# Side-chain changes in a minibinder against a FAS1-like dehydratase domain

The target is a FAS1-like dehydratase domain-containing protein from Actinomycetota. Its site comprises the edge of a β-strand and the neighbouring helices and loops, which an 82-residue minibinder meets mainly with its second strand and its helix.

Target sequence: MTDTGRTDTGSTDTGSTDTGRIDTGRIGHRYPVYRYEVSRAKIEEYAASVGFAVPDVPVGTPMEAPGMFAACFTVMRGAALLREDEGLGGSGAIVHAGQEYEFHGRVRSGDVLRCTPTITDVRDRGAHTYLTLEIECVDESSERPVATSRQTIAYLGAAA

Starting binder sequence: STVSIEITVIISKEYDEDGDVTFMRVKLDLEISSDNISEETDEKLWNIFSDVMNSITPLFTWDKSDSGEDYTEEKYIFKFEV

Co-folded model of the target and the binder:
């Protein structure tokens, strides 16, 4: 049986689609590992920006980040990585079309996270191409898992 | 023309034997009318997505749940003219 169930093979439904099309060979591409130091100041700044109160803690006590703080060390860095990647082509409009987080532990000020970004999916749906970037984050000192982010970016018109 | 956006937010949690949260999955799915997307709608979509992500921050907690509730699903529907 040929693999007829795949939907992520390259689509060429226009005469110039190759200039805007993302090659499915990008699946599995790993970007350089990056590190993120979690600071009390950034936690407080993030919490204030979203109207969330974080408990004040004594000097020397690590401050716990709210869960959506993960956007600061995953989504923002992932977006920059994708914008800088010349292999993704095209200057068309992009949309943050999906987001998933898996959390395995709390994040606290003083943590240093080691984050590994990988493209895990590329597929065409209608006129658009959808790419998923997965970022796996561990605490560097203990190797404990902390979080995994999956952001799905739609490249509008890229499948055409 | 009218753009319709639906964002589905799913939060699910797993607990250990003491009732402490050991795992959380947060999924945000955005569904839009792809035929209506333009540069003007792109900015509005980003703002809407960001607002929804920020609004769910209080639901995302490691605190023990006395109710046994381990699943939350909310849908947000936005319609606007472009």
């Amino acid at each position: 049986m040929t693999d007829t169930g795949r939907t992520d093979t390259g689509s060429t439904d226009t005469g110039s689609t190759d200039t805007g099309r993302i090659d499915t060979g990008r699946i599995g591409h790993r970007y350089p590992v990056y590190r993120y130091e979690v600071s009390r100041a950034k936690i407080e700044e993030y919490a204030a920006s979203v109207g969330f109160a974080v408990p004040d803690v004594p000097v020397g006590t690590p401050m716990e980040a709210p869960g959506m703080f993960a956007a600061c060390f995953t989504v923002m860095r992932g977006a920059a990585l994708l914008r800088e990647d010349e292999g993704l082509g095209g200057s068309g409009a992009i949309v943050h079309a999906g987001q998933e987080y898996e959390f395995h532990g709390r994040v606290r000020s003083g943590d240093v996270l080691r984050c590994t970004p990988t493209i895990t999916d590329v597929r065409d749906r209608g006129a658009h191409t959808y790419l998923t970037l997965e970022i796996e984050c561990v605490d560097e000192s203990s190797e404990r898992p902390v979080a995994t982010s999956r952001q799905t970016i739609a490249y509008l018109g890229a499948a055409a | 023309s009218t753009v319709s956006i639906e964002i589905t937010v799913i939060i699910s949690k797993e607990y250990d034997e003491d009732g402490d949260v050991t795992f959380m999955r947060v999924k945000l799915d955005l569904e839009i009318s792809s035929d209506n997307i333009s540069e003007e709608t792109d900015e509005k979509l980003w703002n809407i997505f960001s607002d929804v992500m920020n609004s769910i921050t209080p639901l995302f907690t490691w605190d023990k749940s006395d109710s046994g509730e381990d699943y939350t699903e909310e849908k947000y529907i936005f319609k606007f003219e472009v």

All structures and effects are computed rather than measured, and come from comparing predicted interfaces. Each design alters the working design, meaning the best binder so far. Target residues are identified as such; all others belong to the binder.

## 1. P58→M

P58, in the binder's helix, rests against target F52. Methionine here is predicted to be tolerated, without advantage, so the starting sequence remains the working design. M58 meets the same ring, and its extra length finds no new partner.

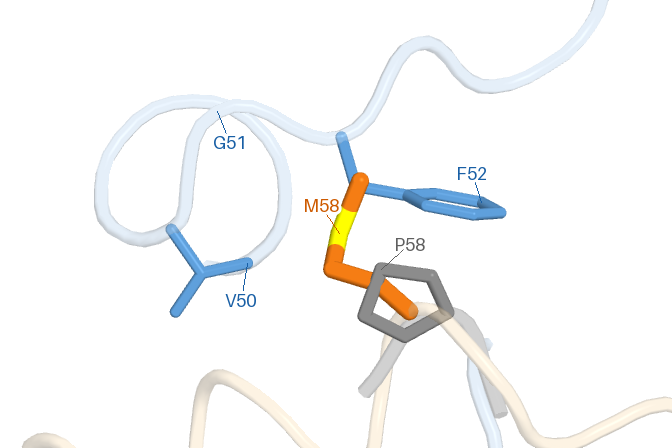
P58→M beside target V50, G51 and F52, with the old side chain gray, the new one orange and target residues blue. Each close-up shows one of several predicted models, with close polar atoms joined by dashes; the text follows the consensus of the predictions, so the two can differ.

## 2. W62→Q

The loop residue W62 lies against target F103, H104, G105 and R106. With glutamine, the modelled interaction gets weaker, and tryptophan stays. Q62 retains only target R106, adding a backbone hydrogen bond, while helix contacts with target Y46, F52 and H96 disappear. A narrow polar side chain probably cannot cover this patch as a ring does.

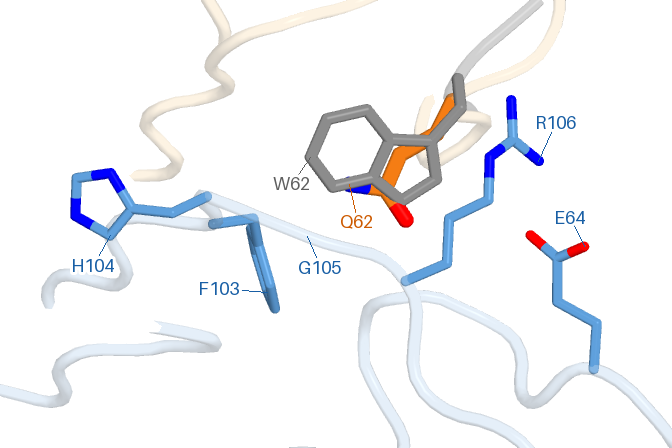
W62→Q with target E64 and F103 to R106.

## 3. S34→T and F60→V

Both positions lie in loops: S34 grazes target H128, and F60 contacts target G67 and M68. Computed binding goes up sharply, and this becomes the working design.

T34 has no stable partner. V60 keeps target M68, reaches target F103 and forms a backbone-to-backbone hydrogen bond with target G67. Elsewhere, V26 meets target M68, D35 meets target H128, and D42 bonds to the backbone of target I94. The smaller valine may let its loop settle closer, although the two changes are not tested separately.

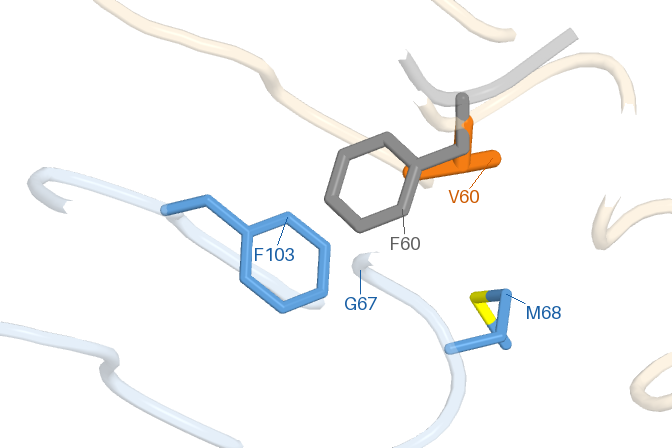
F60→V with target G67, M68 and F103.

## 4. D42→A

From the helix, D42 touches target A93 and hydrogen-bonds to the backbone of target I94. Alanine is predicted to be advantageous and is carried forward. A42 only brushes target A93, I94, V95 and L156, but E39 now contacts target A93, and D35 gains a backbone hydrogen bond with target H128. Holding a charge against this nonpolar patch plausibly costs more than the aspartate's hydrogen bond repays.

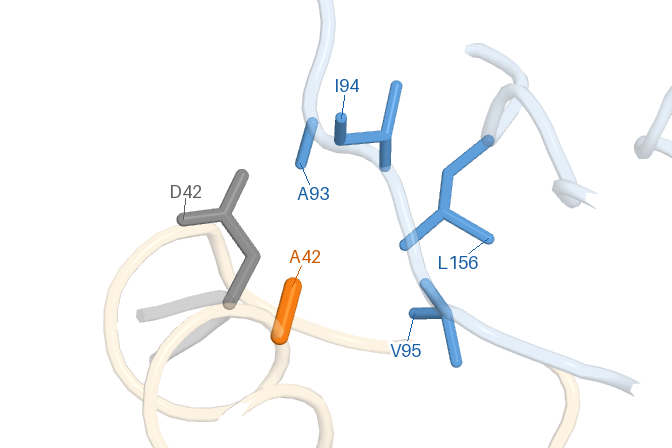
D42→A with target A93, I94, V95 and L156.

## 5. V26→K and N54→D

Strand residue V26 sits against target M68 and Y101, pairing with the latter's backbone; N54, in the helix, touches target V50. The modelled interaction gets much weaker, and neither change is kept. K26 preserves the backbone bond but loses the packing, D54 still meets target V50, and the binder shifts position. Both changes bring charge to hydrophobic surfaces, so either could be responsible.

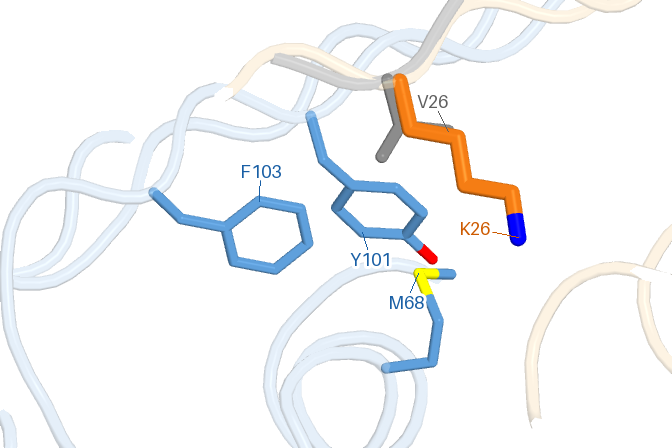
V26→K with target M68, Y101 and F103.

## 6. F23→L and I32→M

On the second strand, F23 contacts target E102 and H104, while I32 skims target V95. Computed binding holds level, and the working design stands. L23 keeps only target H104, and M32 lies loosely near target H128 and Y130. The ring at position 23 appears dispensable.

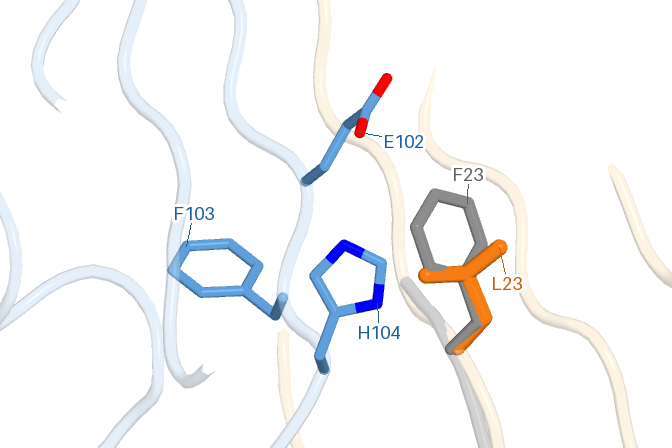
F23→L with target E102, F103 and H104.

## 7. F23→V and W62→F

Here F23, against target E102 and H104, changes together with W62, which spans target F103 to R106. The pair is predicted to be tolerated but is not adopted. V23 retains target H104; F62 covers target F103, G105 and R106, with a backbone hydrogen bond to the last. Set beside the glutamine variant, this suggests that position 62 benefits from a ring, though not necessarily tryptophan's.

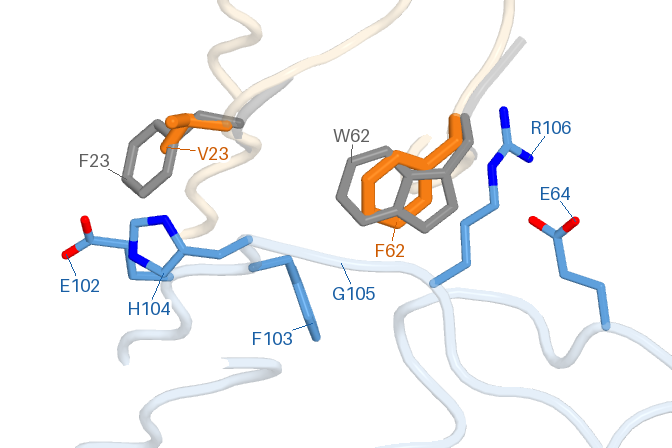
W62→F and F23→V with target E64 and E102 to R106.

## 8. D35→E and N36→M

In the loop before the helix, D35 makes a backbone hydrogen bond with target H128, and N36 just reaches target A159 and A160. The modelled interaction is essentially unchanged, so both original residues stay. E35 preserves the bond and M36 settles on target A160, a terminal residue perhaps too mobile to contribute much.

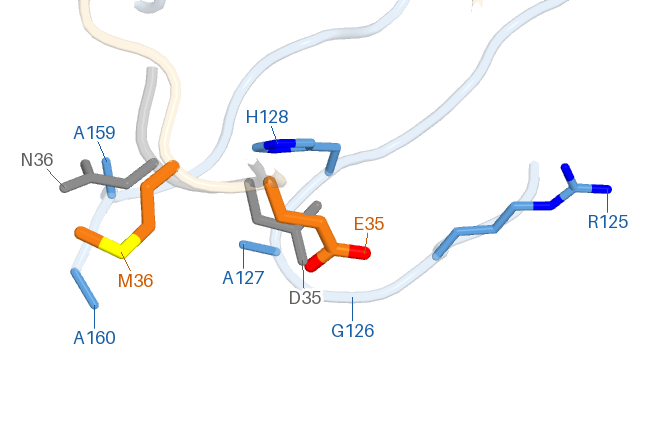
D35→E and N36→M with target R125 to H128, A159 and A160.

## 9. R25→H and L30→I

Along the strand, R25 forms a salt bridge with target E100, and L30 both touches target A97 and pairs with its backbone. Computed binding goes down, and the changes are dropped. H25 contacts target E100 with a hydrogen bond in place of the salt bridge, while I30 keeps its packing but loses the backbone bond. Either reduced charge attraction or frayed strand pairing could explain the decline.

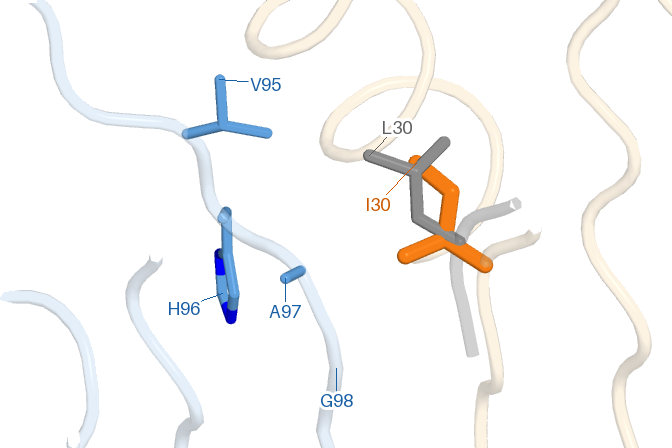
L30→I with target V95 to G98.

## 10. F49→Y

The helix presents F49 to target H96, G98 and Q99. Tyrosine is predicted to be severely damaging, and phenylalanine is retained. Y49 still meets target H96 and Q99, but W46 loses target V95 and I153, and M53 loses target Q99. The added hydroxyl probably lacks room or a bonding partner, disturbing the neighbouring helical turns.

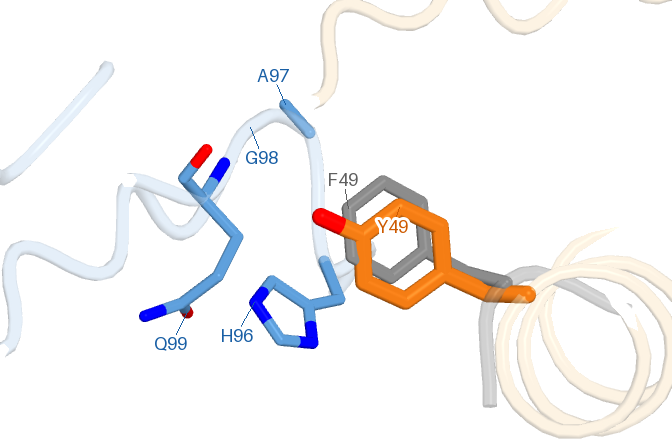
F49→Y with target H96 to Q99.

## 11. M53→W

One turn further along, M53 fits against target M68, Q99 and Y101. Tryptophan weakens the modelled interaction and is set aside. W53 keeps those partners and adds target A71, V75 and H96, so its contacts alone do not explain the loss. A rigid, bulky ring may strain a space that suits flexible methionine.

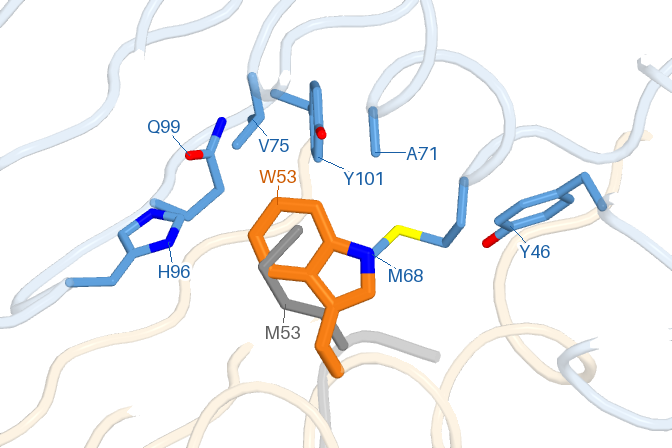
M53→W with target Y46, M68, A71, V75, H96, Q99 and Y101.

## 12. D29→E

Strand residue D29 makes only glancing contact with target A97 and G98. Computed binding hardly moves with glutamate, leaving the working design as it is. E29 is equally peripheral, which probably makes its added length irrelevant.

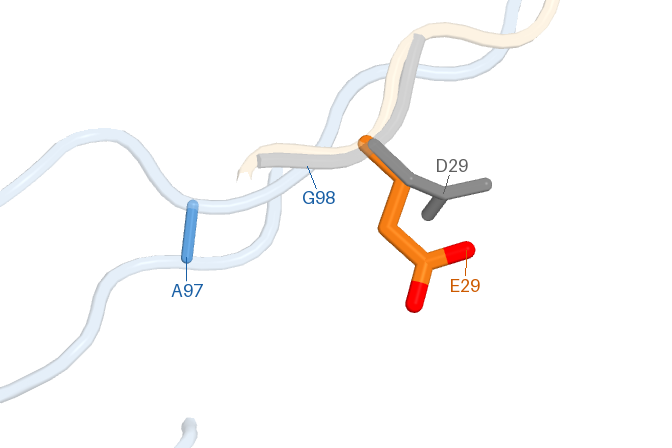
D29→E with target A97 and G98.

## 13. D35→N and L45→V

Loop residue D35 has its backbone hydrogen bond with target H128, and L45, in the helix, leans on target V95. The combination is predicted to be neutral and is not retained. N35 keeps the bond and also rests against the histidine, while V45 still reaches target V95. Neither the charge at 35 nor the full length of leucine seems necessary.

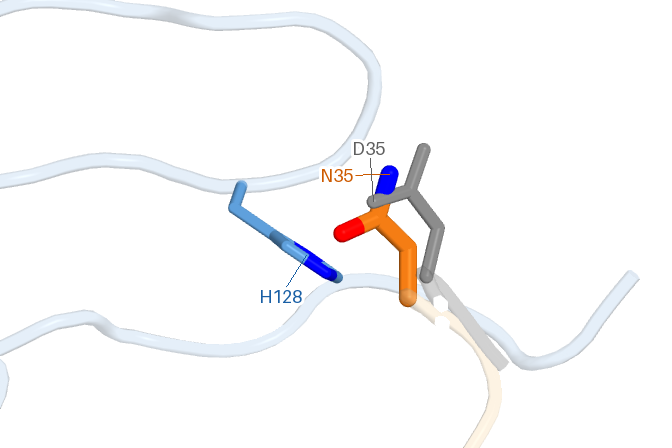
D35→N with target H128.

## 14. W46→Q

In the helix, W46 covers target I94, V95, H96 and I153. Glutamine leaves the modelled interaction about as strong, and tryptophan remains. Q46 touches target V95 and hydrogen-bonds to the backbone of target I94, which may offset the lost packing without introducing a charge.

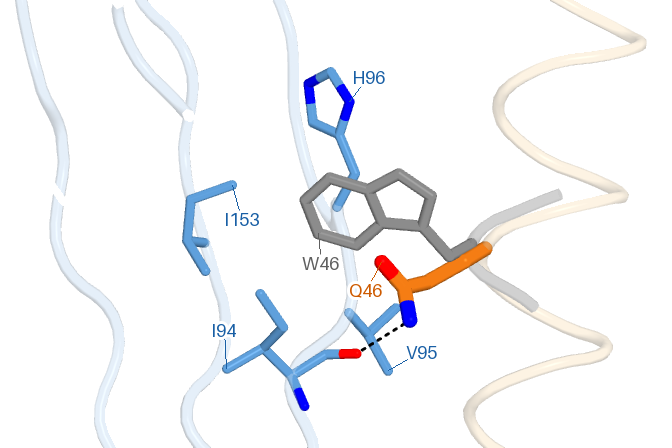
W46→Q with target I94, V95, H96 and I153.

## 15. I56→M

Late in the helix, I56 contacts target M68. Computed binding is similar with methionine, so isoleucine stays. M56 only grazes that residue, suggesting that this particular contact contributes little.

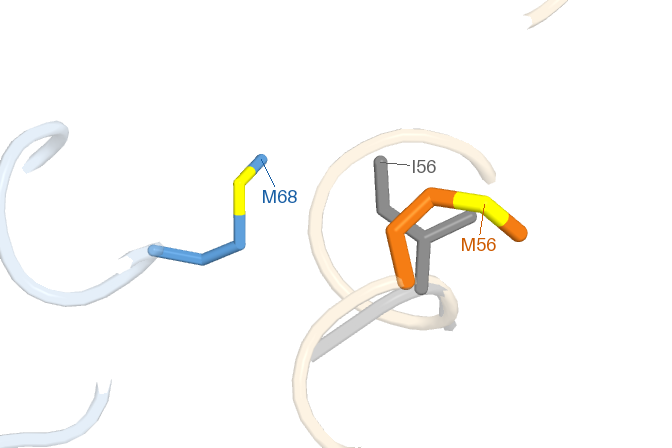
I56→M with target M68.

## 16. T2→V

T2, near the binder's N-terminus, has no persistent contact with the target. Valine is predicted to make no real difference and is not taken up. It too finds no partner, as expected away from the interface.

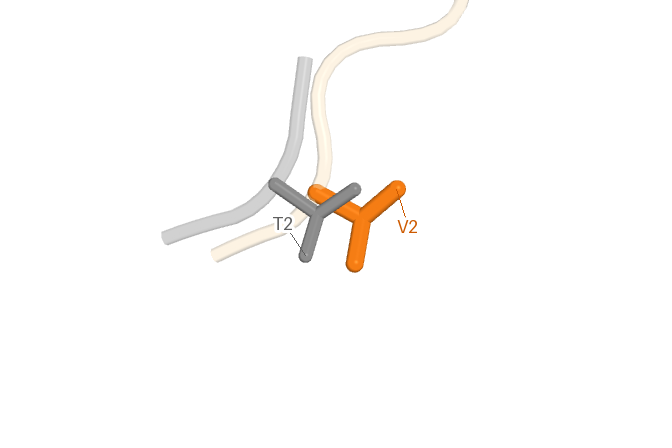
T2→V, with no target residue close enough to draw.

## 17. N36→H

From its loop, N36 lightly brushes target A159 and A160. With histidine the modelled interaction holds steady, and the working design is unaltered. H36 rests on target A160, as methionine does, again apparently to little effect.

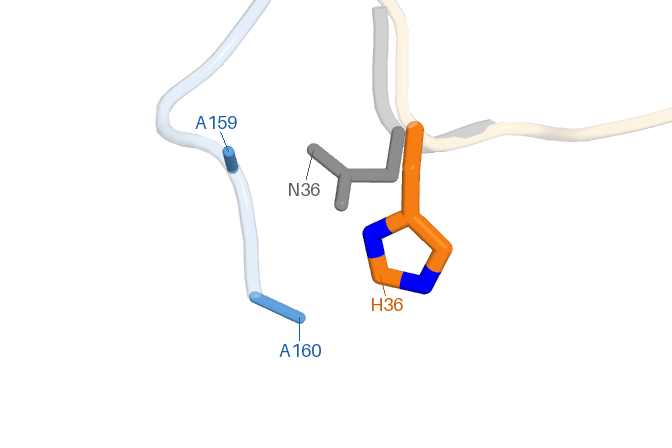
N36→H with target A159 and A160.

## 18. I37→A

The next loop residue, I37, lies against target L156. Shortening it is predicted to be tolerated, though without gain. A37 scarcely reaches target A93 and L156, but other contacts may compensate: I32 with target V95, T34 with target H128, and E39 with target G92.

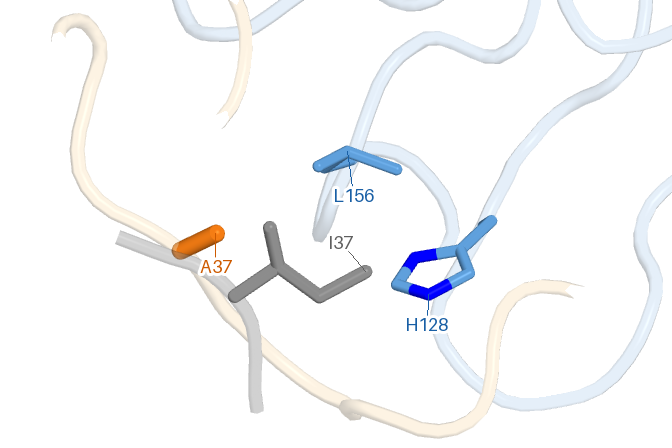
I37→A with target H128 and L156.

## What the predictions favor

Design 4 is the best overall. It carries S34→T, F60→V and D42→A, its interface is confidently modelled, and its computed binding is far stronger than that of the starting binder.

Final binder sequence: STVSIEITVIISKEYDEDGDVTFMRVKLDLEISTDNISEETAEKLWNIFSDVMNSITPLVTWDKSDSGEDYTEEKYIFKFEV

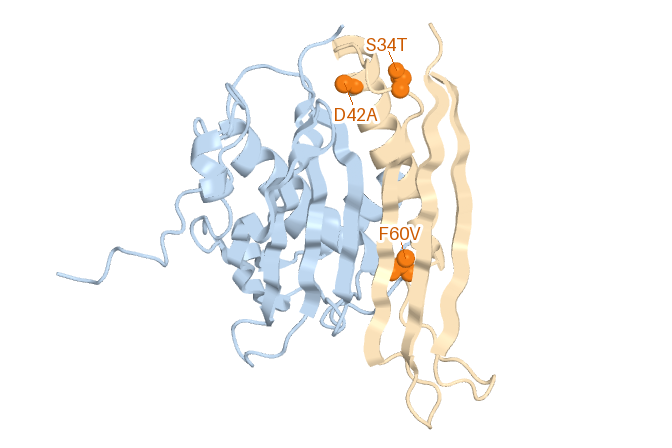
The final complex, with the target pale blue, the binder pale orange and the side chains from S34→T, F60→V and D42→A as orange spheres.

The predictions favor a binder that pairs along the target's strand edge, with the backbones of M24, V26, L28 and L30 bonding to target F103, Y101, Q99 and A97 respectively. Paired changes suggest keeping a nonpolar side chain at 26, leucine at 30 and arginine at 25, opposite target E100.

On the helix, they favor phenylalanine at 49, flexible methionine at 53 and small, uncharged alanine at 42. In the following loop, they favor an aromatic residue at 62 and probably compact valine at 60. Binder positions 23, 35 to 37, 45, 46, 56 and 58 are among those that accept the alternatives tried.

The features to avoid are a hydroxyl on the ring at 49, tryptophan's bulk at 53, glutamine at 62, and charge facing nonpolar target surface, seen at 42 and suspected at 26 or 54. In these models, fit and chemical match appear to matter more than how much of the target a side chain touches.